# Designing an antibody Fv against a thioredoxin family protein

The target is a thioredoxin family protein from Eubacteriales.

Target sequence: MEIKILGTGCPKCRTIEENLEIALKELNIKAEVTSEGKLAEIVRYGVMITPALAIDDKVVYAGGKALSVEELKDLLAAVQADQ

Starting Fv, numbered sequentially along each chain: VH: QVQLVQSGAEVKKPGSSVKVSCKASGYPFAYFPISWVRQAPGQGLEYLGIIKPRDGKTNYNEKFKGRVTITADKSTSTAYMELSSLRSEDTAVYYCARMANLPYLQNYSQFVWGQGTMVTVSS VL: DVVMTQSPLSLPVTLGQPASISCRSSQSLLNSYGITALYWFQQRPGQSPRRLIYEASNRYSGVPDRFSGSGSGTDFTLKISRVEAEDVGVYYCMQNIQTSLTFGQGTKLEIK

Here is the predicted structure of the unmutated complex.
């Protein structure tokens, strides 16, 4: 599982990254997590507000809020259940 | 694979209760809401209520005010729907369905149906 | 409650011809995250409902490409490009914009 955080350097982006690490650990999910901070690359995903998340190059969240640990656990579980 | 397996058919008398089970497999049960829907013979689909097993929060269709109770047992990955004070018009097939209705999750399919449980209410 | 209205309620179709089913909602199904909470199900005679379309236009895995969904806001359409005998059944739209679910009345597709 490859997870890309769209947006870096903002407080919400750092918060969602920290919460994502906790959520992955609590679910015992192995994932490669990277960040994309370049605006041109973020727009290429069709994302207009950050932070956003892509899993295996598919945008799964583009709400621009720092999702909580619990919200991220729900999201990860839903993505895994359909694999 | 994701599966929802429901308990077998029931025949009940008016005024009694029925409890239908829905055993989930193939996914992390606690993280997905389970909805209950029924279908009377020759009729459409009707929502009864929903439960999130992780926190036990429920929401019920007001039509069934005080007659429906939905519960979940995380240790057995099983949801239950109990309908009390049964009437003949409660004769229907009762379905459970797995919900992954996250308002913020995009581009993912999330809905799975159980096989249905026939409940017949007759004197 | 969000009211879902389907038309037609009965749809006789000749094999190999297209079919179109309309669904309207009493309020927009577009949520604050830009997701349209509109789903289509097929129910063959004597069977449980089968999922067809999620988020207005996306086919579930295993659904033939002759099925397509379109629409936005309050007006939605399910199309079958070439009706086959196995497509007989009742089709339901469903909204899931909030916690509660509501369904359209169903459209009975039959071969004439």
């Amino acid at each position: 599982m490859e997870i890309k955080i769209l947006g870096t350097g903002c407080p919400k982006c750092r918060t969602i990254e920290e919460n994502l690490e906790i959520a992955l650990k609590e679910l015992n999910i192995k994932a490669e997590v990277t960040s994309e901070g370049k605006l041109a690359e973020i727009v290429r995903y069709g994302v207009m507000i950050t932070p956003a998340l892509a899993i295996d190059d598919k945008v799964v969240y583009a709400g621009g809020k720092a999702l909580s640990v619990e919200e991220l656990k729900d999201l990860l579980a839903a993505v895994q259940a359909d694999q | 694979q994701v599966q929802l397996v429901q308990s077998g058919a029931e025949v009940k008398k008016p005024g009694s209760s029925v409890k239908v089970s829905c055993k989930a497999s193939g996914y992390p049960f606690a993280y997905f809401p389970i909805s209950w829907v029924r279908q009377a013979p020759g009729q459409g689909l009707e929502y009864l209520g929903i439960i999130k097993p992780r926190d036990g929060k429920t929401n019920y269709n007001e039509k069934f005010k005080g007659r429906v109770t939905i519960t979940a047992d995380k240790s057995t990955s099983t949801a239950y729907m109990e309908l009390s004070s049964l009437r003949s018009e409660d004769t229907a097939v009762y379905y459970c369905a797995r919900m992954a209705n996250l308002p913020y999750l995009q581009n993912y399919s999330q809905f799975v149906w159980g096989q249905g449980t026939m409940v017949t209410v007759s004197s | 409650d969000v009211v879902m209205t389907q038309s037609p309620l009965s749809l006789p179709v000749t094999l190999g011809q297209p079919a179109s089913i309309s669904c309207r909602s009493s309020q927009s199904l577009l949520n604050s995250y830009g997701i349209t909470a509109l789903y289509w199900f097929q129910q063959r005679p004597g069977q449980s409902p089968r999922r067809l379309i999620y988020e207005a236009s996306n086919r579930y895995s295993g659904v033939p490409d002759r099925f397509s969904g379109s629409g936005s806001g309050t007006d939605f359409t399910l199309k079958i490009s070439r009706v086959e005998a196995e497509d007989v059944g009742v089709y339901y739209c469903m909204q899931n914009i909030q916690t509660s679910l509501t369904f359209g009345q169903g459209t009975k597709l039959e071969i004439k």

All structures and outcomes here are computed predictions, not laboratory measurements.

## CDR-H3 and neighbouring loops

Problem: What do heavy p.Phe32Leu, p.Leu102Asn and p.Tyr108Asp do to the starting design?

Solution: The mutant is predicted to bind far more weakly, so the start remains the running best. Originally, heavy Phe32 covers target Ala77, Ala78 and Ala81, heavy Leu102 meets target Asp74 and Leu75, and heavy Tyr108 lies against target Lys58, Val60, Val79 and Asp82. The mutant cannot be placed reliably. Lost nonpolar contact and an acid near target Asp82 are plausible causes.

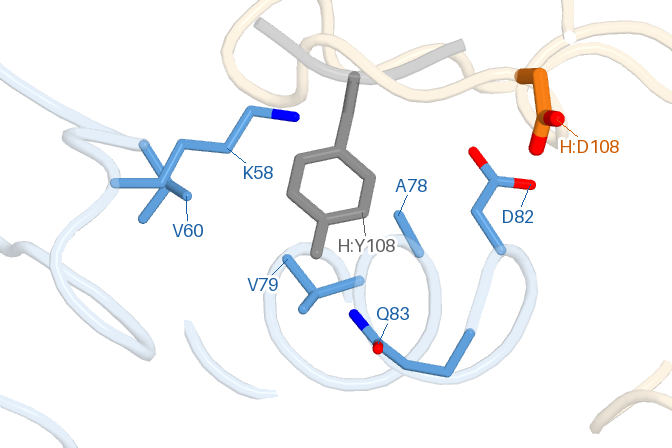
Heavy p.Tyr108Asp laid onto the earlier pose near target Lys58, Val60, Val79 and Asp82, with the old side chain gray, the new orange and target residues blue. Dashes in these pictures mark polar contacts in a single prediction; a bond that most other predictions lack is treated as absent in the text.

Problem: How do heavy p.Tyr104Glu and p.Gln106Tyr fare?

Solution: The modelled interface deteriorates sharply, and both are dropped. Heavy Tyr104 normally sits among target Tyr61, Leu67, Glu71 and Leu75, while heavy Gln106 shares a backbone hydrogen bond with target Val60. No dependable pose emerges. Glutamate probably suits that largely nonpolar, partly acidic site poorly, though either mutation could be responsible.

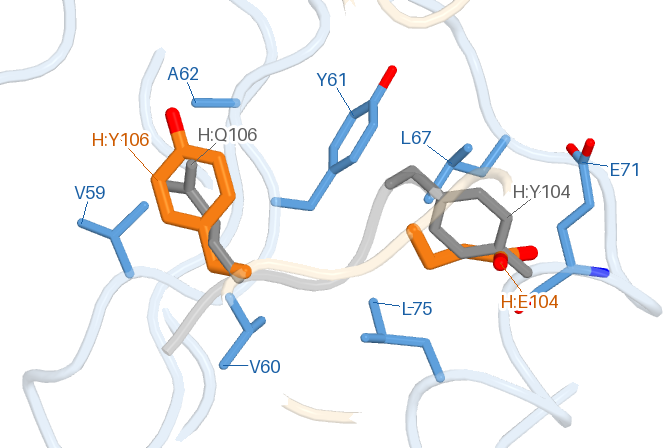
Heavy p.Tyr104Glu and p.Gln106Tyr with target Val60, Tyr61, Leu67, Glu71 and Leu75.

Problem: What follows from heavy p.Arg54Lys and p.Gln106Arg?

Solution: This mutant is predicted to bind more tightly and becomes the running best. Heavy Lys54 keeps the salt bridge to target Asp74, but no longer contacts Glu70 or sits near the like-charged Lys73. Heavy Arg106 retains the backbone bond to target Val60 and also reaches Ala62, while heavy Pro28 loses target Ala77. Reduced repulsion or added packing could explain the gain.

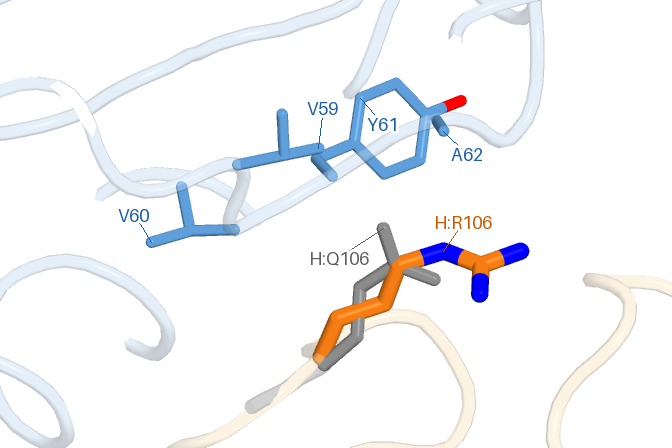
Heavy p.Gln106Arg beside target Val59, Val60, Tyr61 and Ala62.

Problem: What does heavy p.Phe32Leu do alone?

Solution: The modelled interface improves, and the mutation is carried forward. Leucine keeps target Ala78 but gives up Ala81. Heavy Tyr27, Pro28 and Tyr31 gain contact with target Ala81, Ala77 and Leu27, respectively, although heavy Arg98 loses a salt bridge to target Asp82. The smaller side chain may let CDR-H1 settle against the alanine-rich helix.

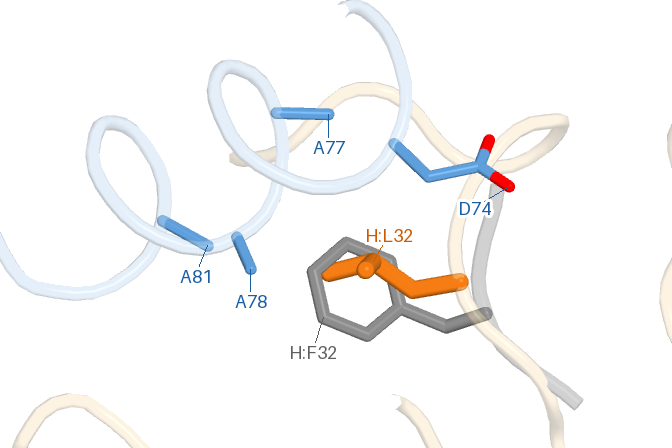
Heavy p.Phe32Leu with target Asp74, Ala77, Ala78 and Ala81.

Problem: What happens with heavy p.Tyr104Phe, p.Arg106Ile and p.Gln110Phe?

Solution: Predicted binding is far weaker, and none is kept. Heavy Phe104 preserves the ring contacts but cannot hydrogen-bond to the backbone of target Glu71. Heavy Ile106 holds target Val59 and Val60 but loses Ala62, and heavy residue 110 shifts from target Asp82 to Ala78. Their individual costs cannot be separated here.

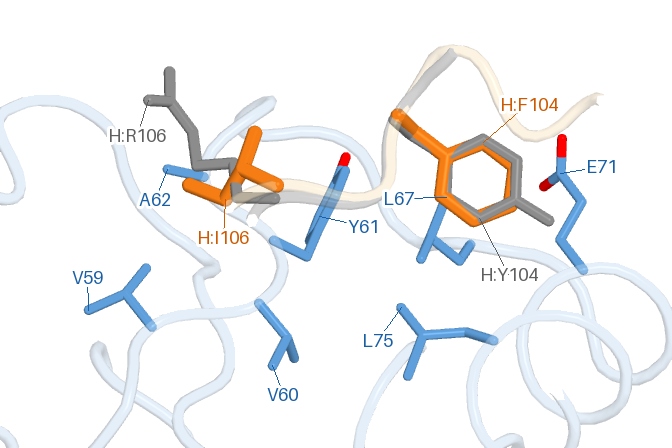
Heavy p.Tyr104Phe and p.Arg106Ile near target Val60, Tyr61, Ala62 and Glu71.

Problem: How does the running best respond to heavy p.Lys52Asp, p.Arg106Gln and p.Gln110Ser?

Solution: The mutant is predicted to bind more weakly and is set aside. Heavy residue 52 loses its salt bridge to target Asp74, heavy Gln106 falls short of target Ala62, and heavy Ser110 only grazes the target. Light Tyr33 also leaves target Tyr61. These losses apparently outweigh the easing of a like-charge approach between heavy Lys54 and target Lys73.

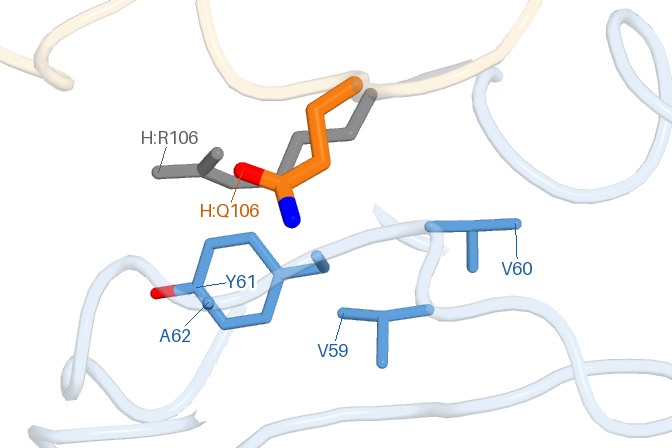
Heavy p.Arg106Gln alongside target Val59, Val60, Tyr61 and Ala62.

## Along the target helix

Problem: What is the effect of heavy p.Leu102Phe?

Solution: The modelled interface deteriorates, so leucine stays. Both side chains rest against target Asp74, and the contacts do not explain the difference.

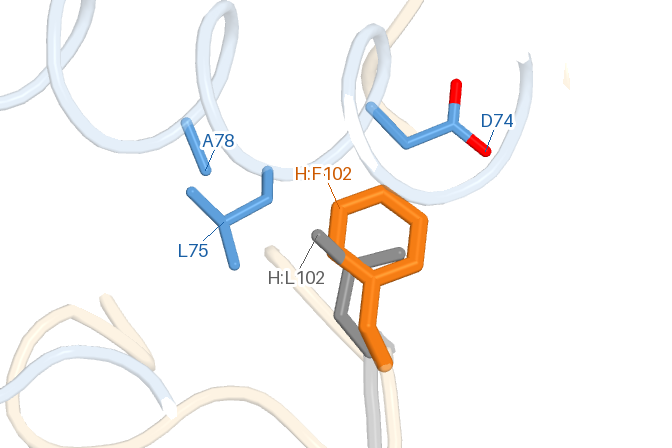
Heavy p.Leu102Phe with target Asp74, Leu75 and Ala78.

Problem: How does heavy p.Tyr31Lys compare with the running best?

Solution: It is predicted to bind more weakly and is discarded. Tyrosine lies against target Leu27, Lys73 and Ala77. Lysine forms salt bridges with target Glu70 and Asp74, but loses Leu27 and brings positive charge near Lys73. Surface salt bridges compete with water and may not repay those costs.

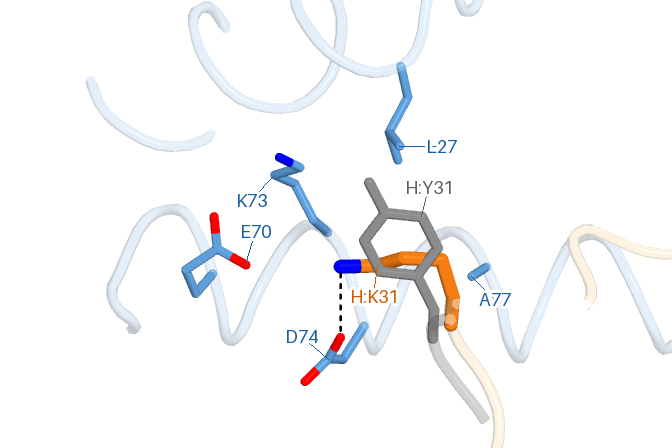
Heavy p.Tyr31Lys among target Leu27, Glu70, Lys73, Asp74 and Ala77.

Problem: What comes of combining heavy p.Arg98Lys, p.Leu102Phe and p.Tyr104Phe?

Solution: Weaker binding is predicted, and the running best stands. Heavy residue 98 still just brushes target Ala81, and heavy residue 102 still meets target Asp74. Heavy Phe104 lacks the hydrogen bond to target Glu71, and heavy Leu105 loses target Val60. Since heavy p.Leu102Phe is unfavorable alone, it probably contributes.

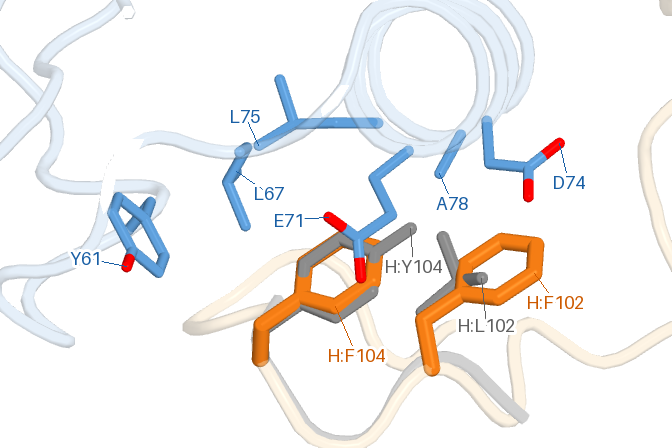
Heavy p.Tyr104Phe and p.Leu102Phe near target Tyr61, Glu71, Asp74 and Leu75.

Problem: What about heavy p.Pro33Ser and p.Tyr104Phe with light p.Leu101Tyr?

Solution: The modelled interface improves, and all three join the running best. Heavy Phe104 keeps target Tyr61, Leu67, Glu71 and Leu75, so the hydroxyl seems dispensable here. Neither heavy residue 33 nor light residue 101 touches the target consistently, before or after. Heavy Leu32 gains target Ala81, and heavy Lys54 moves clear of target Lys73. Indirect loop adjustment is possible, but no single mutation can be credited.

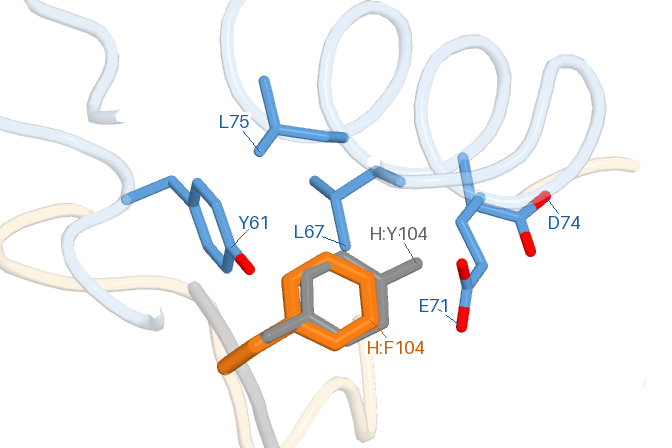
Heavy p.Tyr104Phe among target Tyr61, Leu67, Glu71 and Leu75.

Problem: Where do heavy p.Tyr31Arg and p.Arg106Val lead?

Solution: The mutant is predicted to bind much more weakly and is dropped. Heavy Arg31 trades target Leu27 for salt bridges to Glu70 and Asp74, close to the positive Lys73. Heavy Val106 keeps its backbone bond but loses target Val59 and Ala62, and heavy Leu32 loses target Ala81. The added charge pairs apparently cannot offset the lost packing.

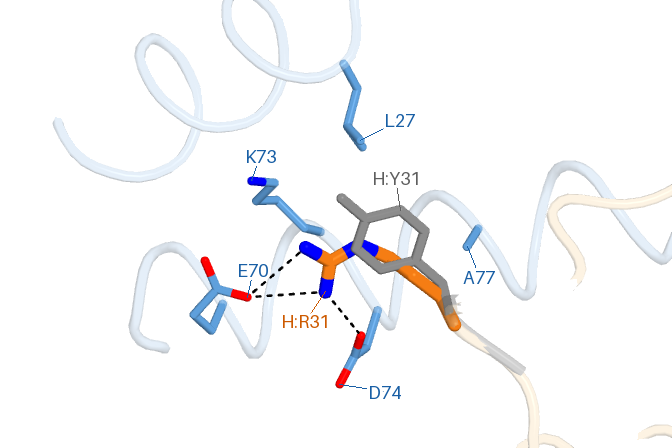
Heavy p.Tyr31Arg with target Leu27, Glu70, Lys73 and Asp74.

## The target strand and CDR-L1

Problem: How do heavy p.Arg106Leu and light p.Tyr33Val perform?

Solution: The modelled interface deteriorates greatly, so neither is retained. Heavy Leu106 keeps the backbone bond to target Val60 but exchanges Ala62 for Tyr61. Light Val33 loses the tyrosine's contact with target Tyr61, and heavy Leu32 leaves target Ala81. Losing the arginine's reach, the aromatic contact or both may matter.

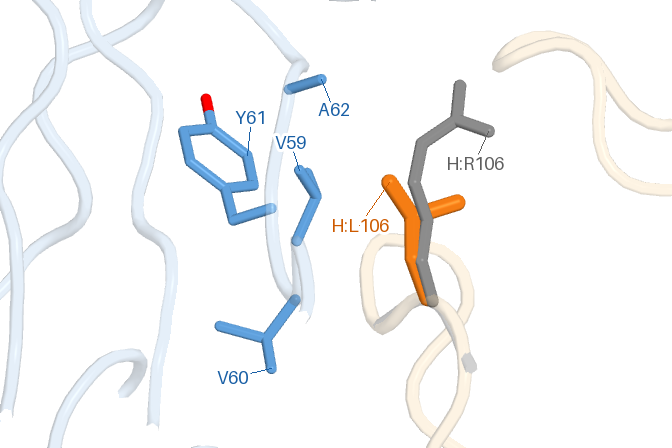
Heavy p.Arg106Leu beside target Val59, Val60, Tyr61 and Ala62.

Problem: What results from heavy p.Asn107Ile and light p.Tyr33Thr?

Solution: Far weaker binding is predicted, leaving the running best unchanged. Heavy Asn107 hydrogen-bonds to target Lys58 through its backbone and to the Val59 backbone through its side chain, whereas isoleucine merely skims target Val60. Light residue 33, heavy Leu32 and heavy Phe104 lose target Tyr61, Ala81 and Leu75, respectively. New polar links, from heavy Tyr31 to target Lys73 and light Arg51 to target Asp82, seem unable to replace the hold on the strand.

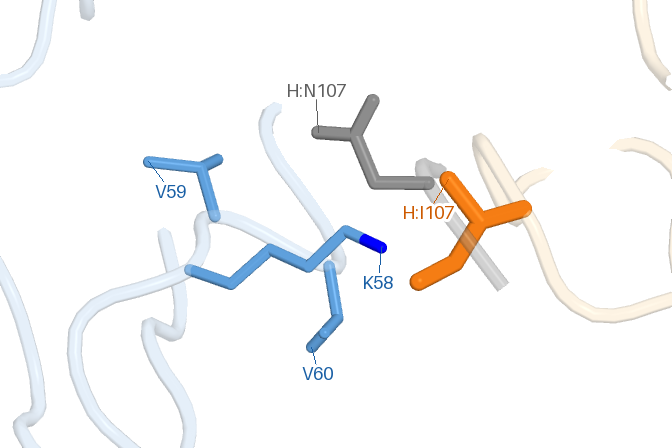
Heavy p.Asn107Ile with target Lys58, Val59 and Val60.

## CDR-H2 and the acidic patch

Problem: What does heavy p.Asp55Asn do?

Solution: Predicted binding is about the same, and the mutation is not adopted. Neither residue makes lasting contact with the target, which may be why removing the charge matters little.

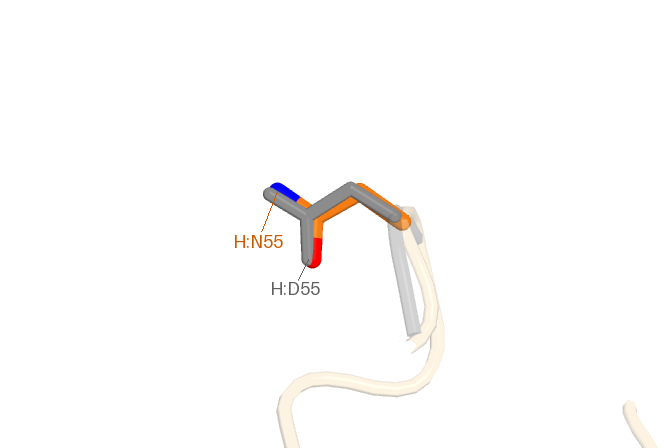
Heavy p.Asp55Asn, with no target residue near enough to draw.

Problem: How does the charge reversal heavy p.Lys57Asp fare?

Solution: The modelled interface is essentially unchanged, and lysine stays. With either charge, this position has no stable target partner.

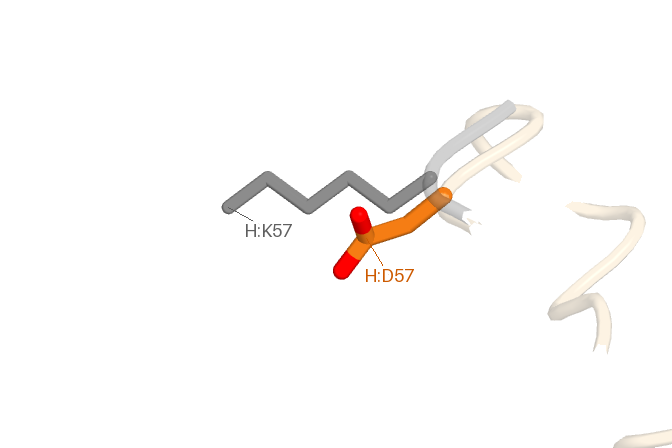
Heavy p.Lys57Asp, with no target residue within drawing range.

Problem: What happens when heavy p.Tyr31Arg accompanies heavy p.Lys54Arg?

Solution: The mutant is predicted to bind about as tightly, so the running best holds. Heavy Arg31 again loses target Leu27 and bridges to Glu70 and Asp74 near Lys73. Heavy Arg54 pairs only with target Glu70, where lysine also reaches Asp74, and heavy Leu32 loses target Ala81. Heavy Arg31 is thus tolerable in this setting, which suggests, without proving, that heavy p.Arg106Val drives the loss in the earlier pairing.

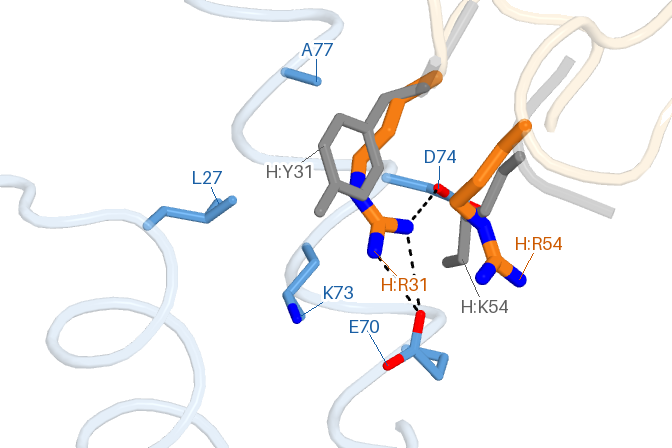
Heavy p.Tyr31Arg and p.Lys54Arg near target Leu27, Glu70, Lys73 and Asp74.

## The whole interface

The overall best design carries heavy p.Phe32Leu, p.Pro33Ser, p.Arg54Lys, p.Tyr104Phe and p.Gln106Arg, plus light p.Leu101Tyr. It is predicted to bind far more tightly than the start, with a confidently modelled interface.

Final Fv: VH: QVQLVQSGAEVKKPGSSVKVSCKASGYPFAYLSISWVRQAPGQGLEYLGIIKPKDGKTNYNEKFKGRVTITADKSTSTAYMELSSLRSEDTAVYYCARMANLPFLRNYSQFVWGQGTMVTVSS VL: DVVMTQSPLSLPVTLGQPASISCRSSQSLLNSYGITALYWFQQRPGQSPRRLIYEASNRYSGVPDRFSGSGSGTDFTLKISRVEAEDVGVYYCMQNIQTSYTFGQGTKLEIK

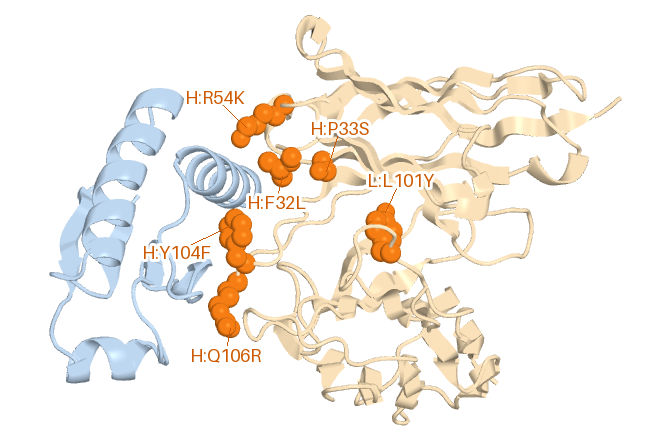
The final complex, with the target pale blue, the binder pale orange and side chains that differ from the start as orange spheres.

Along the target strand, the predictions favor hydrogen bonds from heavy Arg106 and Asn107, flanked by packing from heavy Leu105, heavy Tyr108 and light Tyr33. Heavy position 104 suits an aromatic ring against target Tyr61, Leu67 and Leu75. Along the helix, they favor leucine over phenylalanine at heavy 32 and 102, and tyrosine over lysine at heavy 31, each shown by a single mutation. Positive side chains at heavy 52 and 54 complement the acidic patch of target Glu70 and Asp74.

Evidence from combined mutations, which is less certain, argues against acids at heavy 52, 104 or 108, isoleucine at heavy 107 and small side chains at light 33. Every mutant that replaces heavy Arg106 is also predicted to bind more weakly, even though its backbone hydrogen bond survives.